# Designing a minibinder against a Clostridiales CN hydrolase domain

A loop tyrosine marks this site on the CN hydrolase domain-containing protein from a Clostridiales bacterium. Several side chains of the starting 92-residue minibinder gather around its ring, while a binder strand runs across the neighbouring surface. All structures and binding changes described here are computational predictions, not observations.

Target sequence: MRVCMVTAGSINGVWHEKLAALTGRDVVVFGFNGLGLVSYKKELAGETEYFQDVAKLSGGLGSVVISGCDTDTYGVFRHSAVIADRGKILGVSDMARSIDDSEFVSGGSLRVYDTSAGRIGVLVEGDLLFSESARVLALCDAELIVCVMKKVTGAAPQLMLRAGAFSNGVAMLLVGKNYAAVSDIRGKIATAGSADVISAEVKIEKDYRLISERRRGLTRG

Starting binder: GKDDKVYYVIAEYEKSGDKLNVDFLGRSKDGENQSYFISFPGLKPSLLSEENKKELIDTLKKNKKFVEDSDDPDDKKAYRLISKLISELEKS

Here is the predicted structure of the unmutated complex.
Amino acid sequence: MRVCMVTAGSINGVWHEKLAALTGRDVVVFGFNGLGLVSYKKELAGETEYFQDVAKLSGGLGSVVISGCDTDTYGVFRHSAVIADRGKILGVSDMARSIDDSEFVSGGSLRVYDTSAGRIGVLVEGDLLFSESARVLALCDAELIVCVMKKVTGAAPQLMLRAGAFSNGVAMLLVGKNYAAVSDIRGKIATAGSADVISAEVKIEKDYRLISERRRGLTRG
Amino acid sequence: GKDDKVYYVIAEYEKSGDKLNVDFLGRSKDGENQSYFISFPGLKPSLLSEENKKELIDTLKKNKKFVEDSDDPDDKKAYRLISKLISELEKS
């Protein structure tokens, strides 16, 4: 699976003009830099077309495109991520776990999406920091777990990325402001950096016995 | 533009306790399926102020009009699901 992680610049700004730099990938992931705040009121009225812009980028690339975004549902704010595949929106994932943030609501369901690139689980913001989040996605047969964060600070995000990938036997990637990283199923950082565009080839493991042994605490099979 | 009418089809509607799980798929009549998606997973109507709830209901009523006379099976489904969502919001 050929992935591209985009840590700076917006879909409508810089990357609309640099489409060629993103071609030849199965999955392109933006952090919260890809979109700003998305108002459902404005989207429903046709006043903004941010989700349509993500779908158009996905269609133009022939790829899965994921972007972090905050969403405003008529005054209810969430941290979210939108996923599109080959020109079609597949869904929006919201941060499921509550971290003390009086301005933002959590409580969406953790989701795995069937895509042209495989089964992709999505984590938003602080969801990465709760070990059960990646486990739920892995038990729902995620083949890759994508996490988007606004800022990646301190040791905890990379620690949880590595531990989540190792304990669940699923490759994981993280994209935030000026940072991206990929962990393989051994918990090794395969690629990491602060460049605006970071490319990696991610091996999708389907060895059920190895995966089952690492998931033993829940699957008992 | 004015000739690019966008309307929404409710892809999923489910009530779980006091939460509504609603997914919309936006479509344009003049082009291929519009590729944006609006989601209210785990929305509690009680989180909406009365003013914001009224605005949401008014938006849904406008969107319902785009599909109310359509012969398209997906538009007929959207009409029913938008109507259910409005009813749940008015009860809250």
């Amino acid at each position: 699976m050929r992935v591209c992680m985009v840590t700076a610049g917006s879909i409508n700004g810089v990357w609309h003009e640099k489409l060629a730099a993103l071609t030849g990938r199965d999955v392109v992931v933006f952090g919260f830099n890809g979109l700003g705040l998305v108002s459902y009121k404005k989207e429903l009225a046709g006043e903004t077309e941010y989700f349509q812009d993500v779908a158009k980028l996905s269609g133009g690339l022939g790829s899965v495109v994921i972007s972090g975004c905050d969403t405003d549902t008529y005054g209810v704010f969430r941290h979210s991520a939108v996923i599109a595949d080959r020109g079609k929106i597949l869904g929006v994932s919201d941060m499921a776990r509550s971290i003390d943030d009086s301005e933002f609501v959590s409580g969406g369901s953790l989701r795995v999406y069937d895509t042209s690139a495989g089964r992709i689980g999505v984590l938003v913001e602080g969801d990465l920091l709760f070990s059960e989040s990646a486990r739920v996605l892995a038990l729902c047969d995620a083949e890759l777990i994508v996490c988007v964060m606004k800022k990646v600070t301190g040791a905890a995000p990379q620690l949880m990325l590595r531990a989540g990938a190792f304990s669940n036997g699923v490759a994981m990637l993280l994209v935030g402001k000026n940072y991206a990283a990929v962990s393989d199923i051994r918990g090794k950082i395969a690629t990491a950096g602060s460049a605006d565009v970071i490319s990696a080839e991610v091996k999708i493991e389907k060895d059920y016995r190895l995966i089952s042994e690492r998931r033993r605490g829940l699957t008992r099979g | 533009g004015k000739d690019d009418k966008v309307y929404y089809v409710i892809a999923e509607y489910e009530k779980s306790g006091d939460k509504l799980n609603v997914d919309f798929l936006g479509r344009s009549k003049d082009g291929e399926n519009q590729s944006y998606f609006i989601s209210f997973p785990g929305l509690k109507p009680s989180l909406l102020s009365e003013e914001n709830k009224k605005e949401l209901i008014d938006t849904l009523k406008k969107n319902k009009k785009f599909v109310e006379d359509s012969d398209d099976p997906d538009d007929k489904k959207a009409y029913r699901l938008i109507s259910k969502l409005i009813s749940e919001l008015e009860k809250s």

Each candidate is made from the best design so far, called the reference, and compared with it. Edits always refer to the binder, and they carry forward only when a candidate becomes the reference.

## The strand and the helix

The first candidate combines F37L and E55F. Binder F37, on the third strand, rests on target I89 and G91, while helix residue E55 forms a salt bridge with target K41 and lies against that tyrosine, Y74. The predicted effect on binding is a large reduction. No reliable pose emerges, though losing the charge pair is one plausible cause.

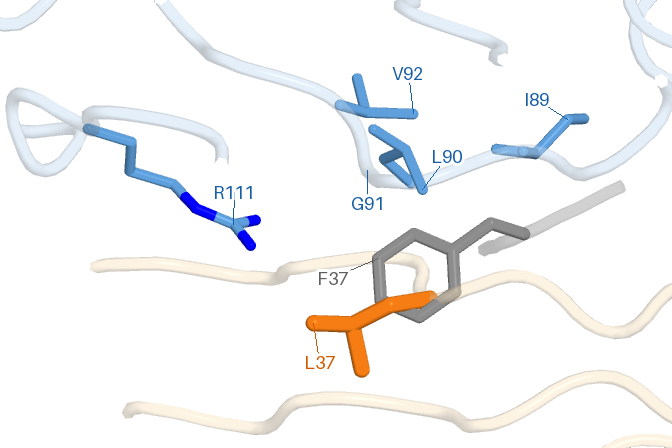
F37L near target I89 and G91, with the old side chain gray, the new one orange and target residues blue. The close-ups each come from a single predicted structure, whose polar contacts are dashed; the description keeps to bonds found in a majority of the models.

Next come Y36W, at a loop residue touching target Q52, and L56W, at a helix residue touching target Y74. Against the reference, the predicted advantage lies heavily with the reference. The model cannot place this binder confidently, perhaps because two tryptophans need more room than the site offers.

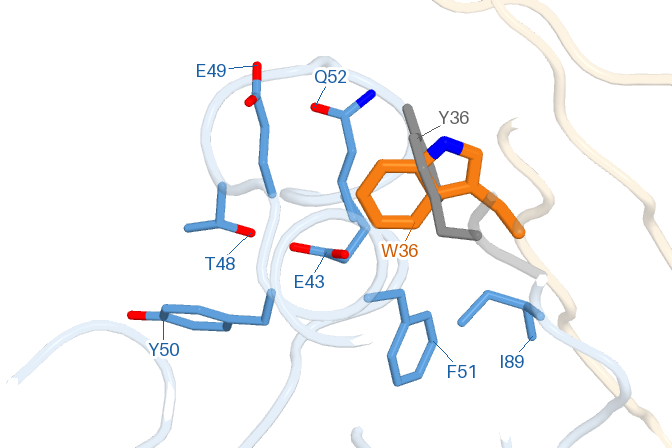
Y36W near target F51, Q52 and I89.

Y36N and L56P alter the same contacts with target Q52 and Y74. Incorporating them is expected to reduce affinity sharply. The pose is again uncertain. Proline lacks the amide hydrogen that a helix uses for hydrogen bonding, so distortion is possible, but the asparagine may also contribute.

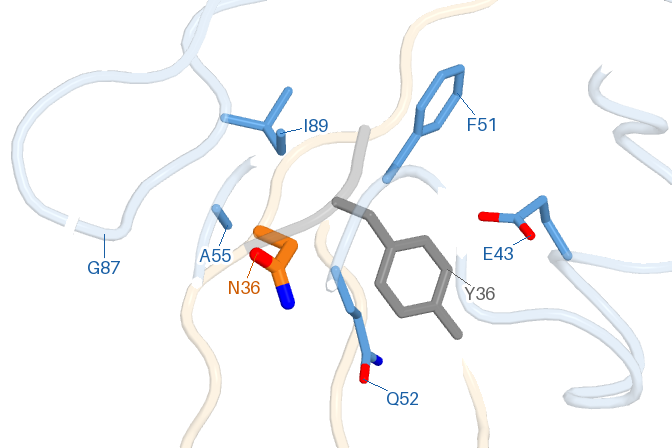
Y36N near target Q52, A55 and I89.

## The third strand and its loop

S39L, P41H and L43Q change strand residues that only graze the target, near its Y40, R78 and V76, respectively. This binder is predicted to be on par with the reference. L39 now meets target Y40, H41 bonds backbone to backbone with target G108, and Q43 bonds to the backbone of target S106. However, the pose shifts and binder F37, I38 and F40 each lose packing, which may cancel the gains.

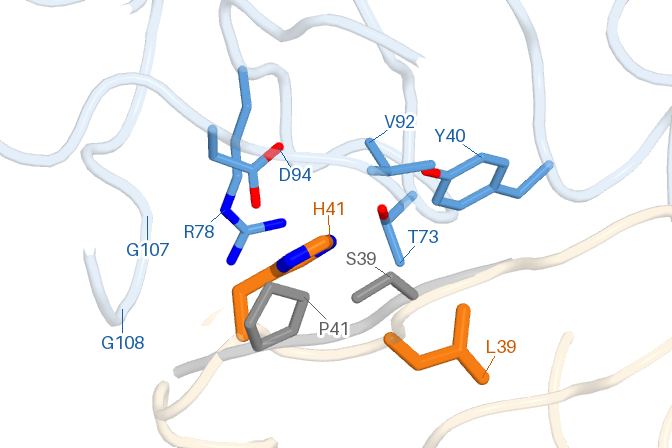
P41H and S39L among target Y40, R78 and G108.

Another candidate carries S35N, Y36Q and E55Q. In the reference, S35 shares a backbone hydrogen bond with target I89, Y36 touches target Q52, and E55 pairs with target K41. Predicted affinity is essentially unaltered. N35 trades its bond for contact with target K88, Q36 still touches target Q52, and Q55 hydrogen-bonds to target K41. A neutral polar partner apparently suffices for that lysine here.

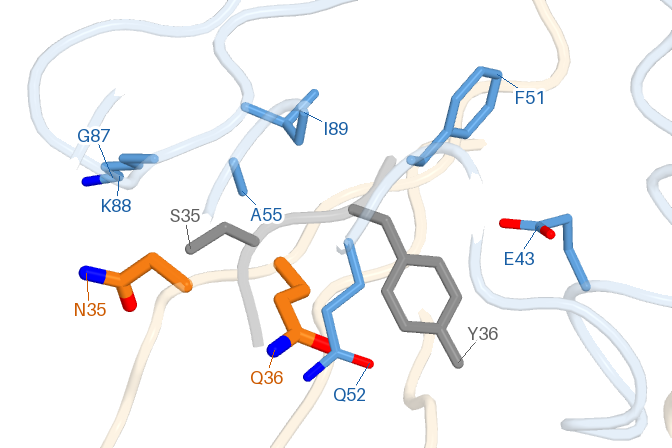
S35N and Y36Q near target Q52, K88 and I89.

## Around target L44 and Y74

Y8M, I38F and N52L come together. Binder Y8 and I38 both touch target L44, with I38 also against target Y40. Y8 hydrogen-bonds to the backbone of target E43, and N52 to that of target Y74. The computed effect is a severe reduction in binding, with no dependable pose. Methionine and leucine cannot replace those side-chain bonds, and phenylalanine may crowd its neighbours.

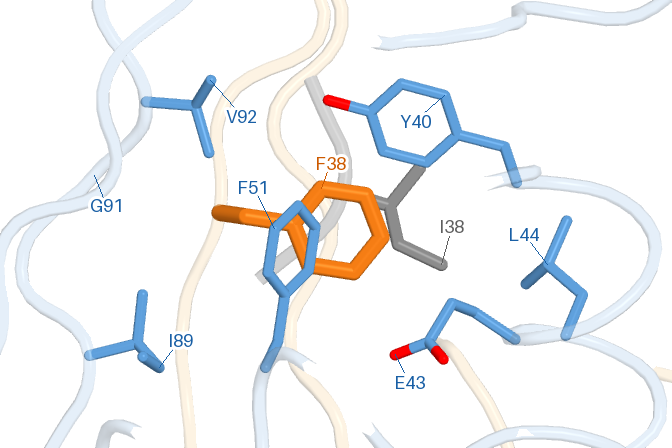
I38F near target Y40 and L44, with the variant laid onto the earlier design's pose.

L48V and T59I flank target Y74. Loop residue L48 leans on its ring, while helix residue T59 hydrogen-bonds to it and touches target L44. The predicted comparison strongly favors the reference. Without a trustworthy pose the cause is uncertain, but valine has less reach than leucine, and isoleucine lacks threonine's hydroxyl.

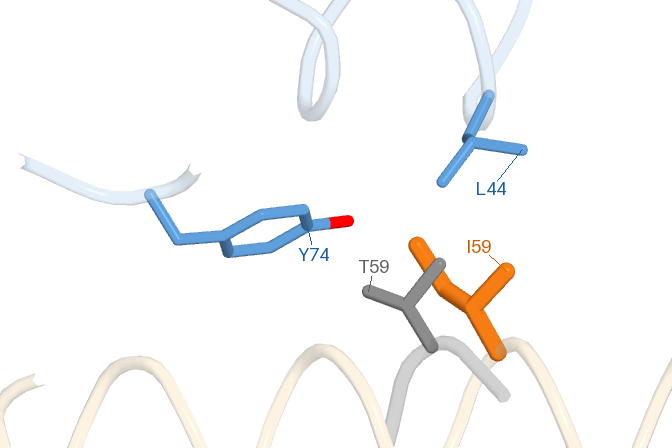
T59I between target L44 and Y74.

T59Q alone changes the same threonine beside target L44 and Y74. Incorporating it is predicted to boost affinity, and this candidate becomes the reference. Q59 gives up the tyrosine bond, but bonds to the backbone of target L44 and packs against target L44 and A45. Glutamine's length probably lets it reach the backbone while covering more surface.

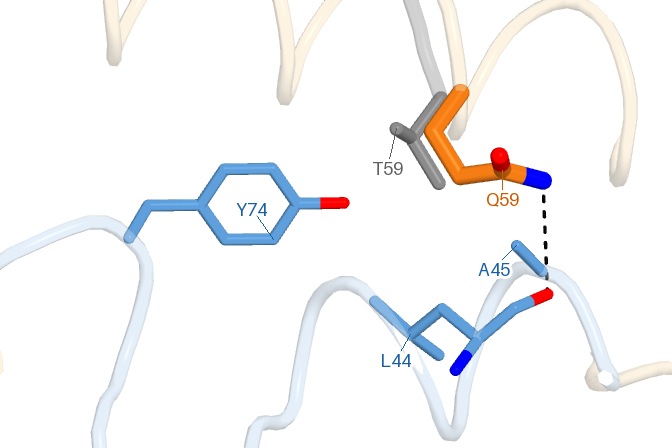
T59Q beside target L44, A45 and Y74.

## The strand near target Y40 and R78

G42K changes a strand glycine that just brushes target R78 and G108. The resulting binder is modelled as looser than the reference. K42 gains a backbone bond to target R78, a bond to the backbone of target S109 and contact with target G108, while binder P41 loses its own bond to that arginine. The added contacts do not explain the decline, although glycine's flexibility may matter.

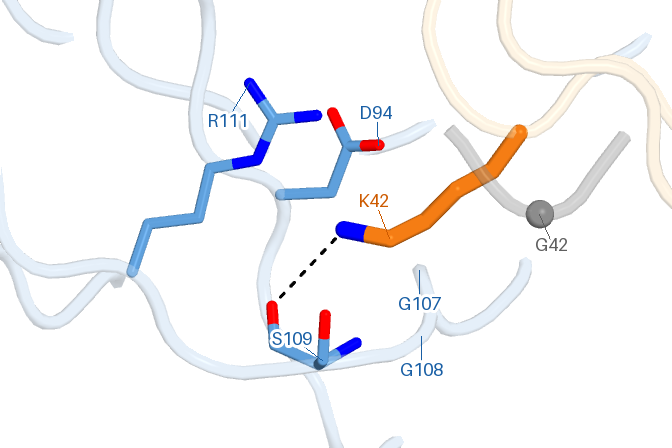
G42K near target G108, S109 and R111.

The next candidate combines S39E, F40I and E55D. The backbone of S39 bonds to target Y40, F40 lies against target Y40, L44 and T73, and E55 pairs with target K41. Predicted affinity is improved, so all three edits carry forward. E39 keeps its bond, adds one to the backbone of target V92 and forms a salt bridge with target R111. I40 still meets target Y40 and T73, and D55 retains the lysine pairing. The new charge pair is an appealing explanation, but it is not tested alone.

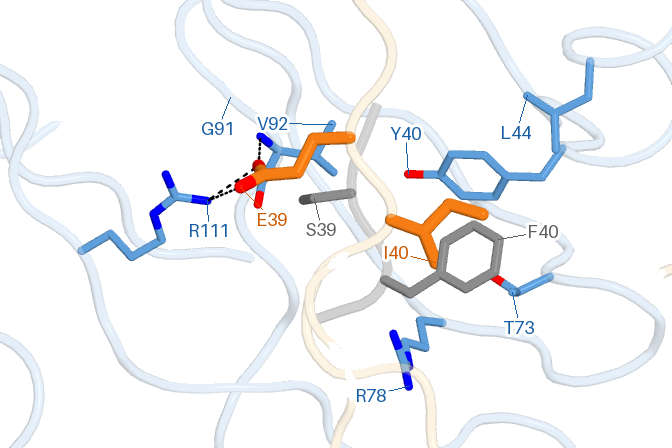
S39E and F40I among target Y40, T73, V92 and R111.

## The loops and the sheet

Y36L and L47F alter loop residues that touch target Q52 and V76, respectively. Their predicted effect on binding is a large reduction. F47 still meets the valine, but L36 makes no consistent contact. Leucine may suit the polar glutamine poorly, or the new ring may be too bulky.

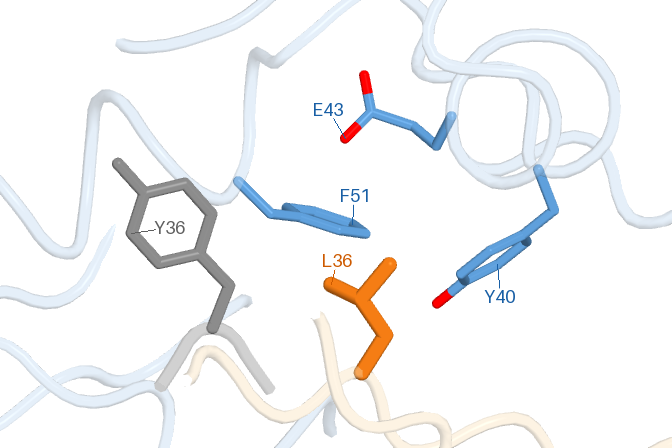
Y36L near target Y40, E43 and F51, with the old binder laid onto the new pose.

F24E, F37Y and L43Q span two strands. F24 rests on target L44, F37 meets target I89 and bonds through its backbone to target Q52, and L43 grazes target T73 and R78. The reference holds a wide predicted advantage. In a shifted pose, E24 pairs with target R111, Y37 scarcely reaches target I89, and Q43 is disengaged. Neither E24 nor binder Y8 now covers target L44, suggesting that a new salt bridge cannot repay the lost packing.

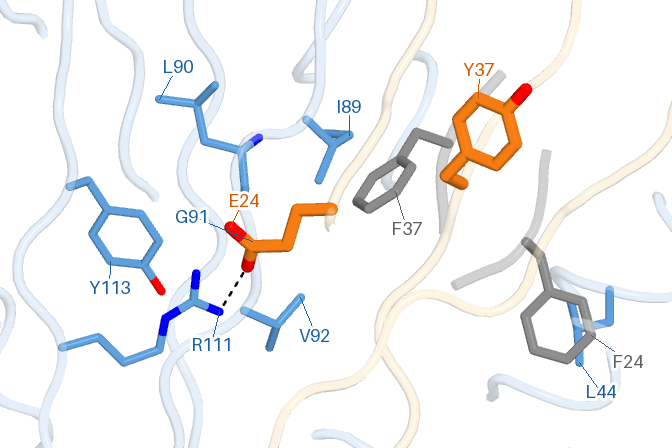
F37Y and F24E among target L44, I89 and R111.

I40F restores the original residue where isoleucine contacts target Y40 and T73. Incorporating it is expected to reduce affinity. The ring additionally reaches target Y74, but binder I38 loses target L44 and binder P41 loses target V92. This single edit shows that the model prefers isoleucine here, probably because it lets the neighbouring strand residues settle.

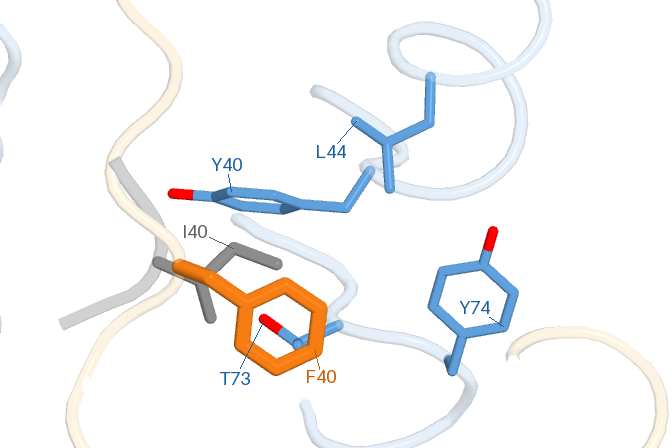
I40F among target Y40, T73 and Y74.

D23R and F37A change a second-strand residue with no lasting target contact and the phenylalanine beside target I89 and Q52. This binder is predicted to be tighter and becomes the reference. R23 hydrogen-bonds to the backbone of target I89, while A37 still touches that residue but loses the bond to target Q52. Removing the ring may make room for arginine, though their contributions cannot be separated.

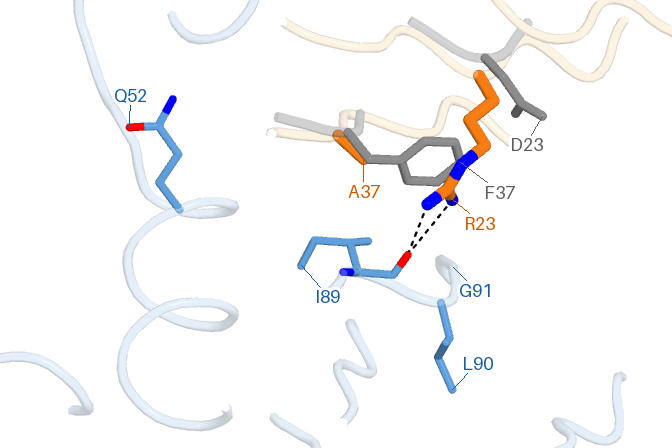
F37A and D23R near target Q52, I89 and L90.

## The loops at either end of the third strand

K44R and L47P affect the loop before the helix, where K44 skims target R78 and L47 contacts target V76 and V105. Predicted affinity is severely compromised. R44 finds no stable partner, and P47 keeps only target V76. The pose shifts and binder R23 and A37 both lose target I89, so proline may be reshaping the loop with distant consequences.

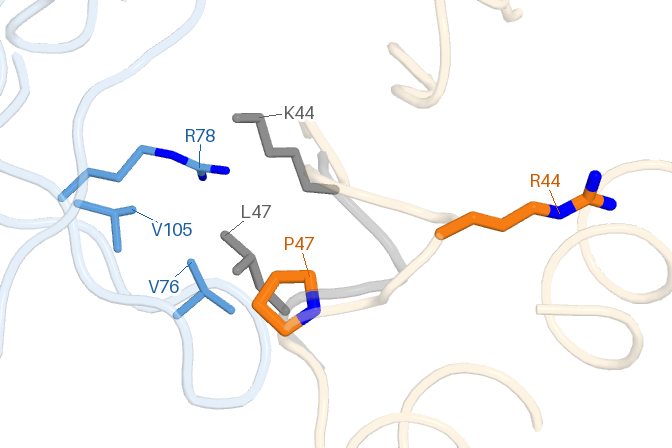
L47P and K44R near target V76, R78 and V105.

Y36N and D55F replace the residues facing target Q52 and K41, respectively. The computed effect is a steep reduction in binding. N36 still touches the glutamine and F55 lies against target Y74, but the salt bridge is gone, along with some strand packing. Denying the lysine a polar partner would fit both candidates with F55, although asparagine at 36 also appears only in large losses.

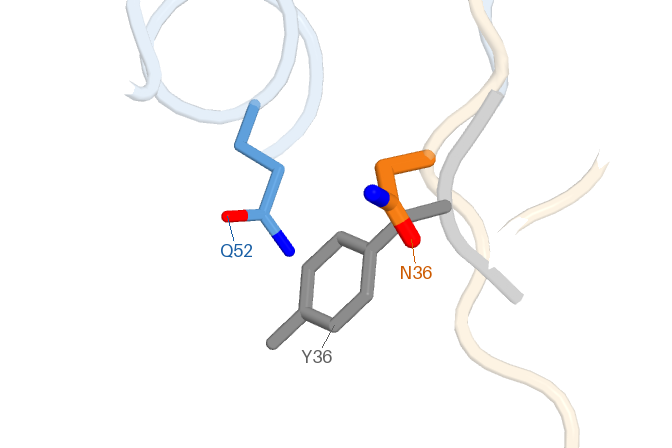
Y36N beside target Q52.

A37S and L47D put polar groups where the binder touches target I89 and target V76 and V105, respectively. Against the reference, the prediction is a tie. S37 exchanges its packing for a backbone bond to target Q52, D47 hardly touches target V76, and binder E39 regains a bond to the backbone of target V92. Those bonds may compensate, or the leucine's packing may be dispensable.

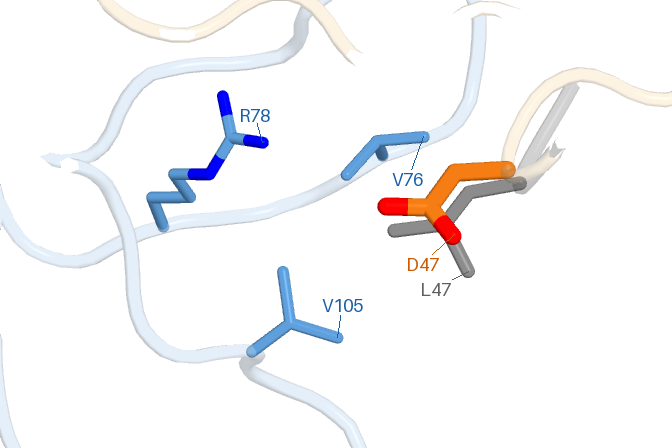
L47D near target V76, R78 and V105.

S35G and P41K change a loop serine that now lacks steady contact and a strand proline resting on target V92. Incorporating them is predicted to boost affinity, and both are kept. G35 bonds backbone to backbone with target I89, and binder K41 makes a backbone bond to target R78, despite lying near the like charge of target R111. Binder R23 also reaches the backbone of target L90. Greater backbone freedom may underlie these gains.

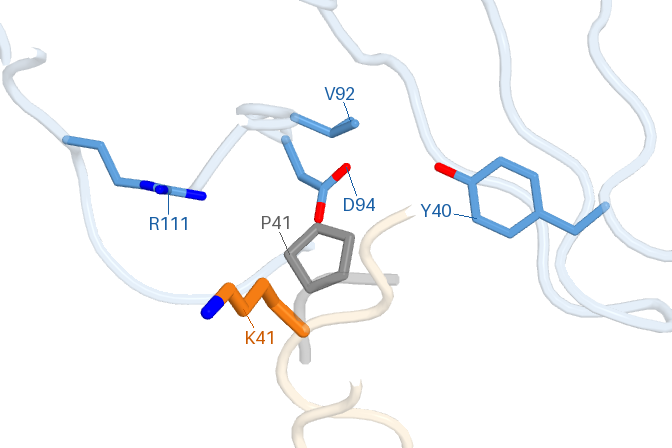
P41K near target V92, D94 and R111.

## The assembled interface

The best design carries D23R, S35G, F37A, S39E, F40I, P41K, E55D and T59Q. It has a confidently modelled interface and is predicted to bind far better than the start.

Final binder: GKDDKVYYVIAEYEKSGDKLNVRFLGRSKDGENQGYAIEIKGLKPSLLSEENKKDLIDQLKKNKKFVEDSDDPDDKKAYRLISKLISELEKS

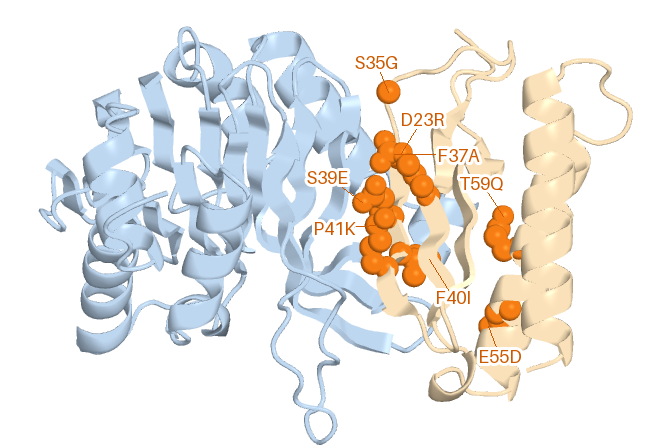
The final complex, with the target pale blue, the binder pale orange and side chains that differ from the start as orange spheres.

## What the target wants

The predictions favor nonpolar cover for target Y40 and L44, supplied by binder Y8, F24, I38 and I40. Target Y74 remains surrounded by binder L48, N52, D55 and L56. Single edits support isoleucine over phenylalanine at binder position 40, glutamine over threonine at 59 and glycine over lysine at 42.

Combined edits give less certain support to an acid at binder position 39 facing target R111, an acidic or amide side chain at 55 facing target K41, and tyrosine or glutamine at 36. Along the backbone of target I89 and L90, the favored arrangement is binder R23 with small residues at 35 and 37.

The predictions caution against phenylalanine at binder position 55, proline or large rings at 47 and 56, and new contacts that come at the cost of displacing the strand or uncovering target L44.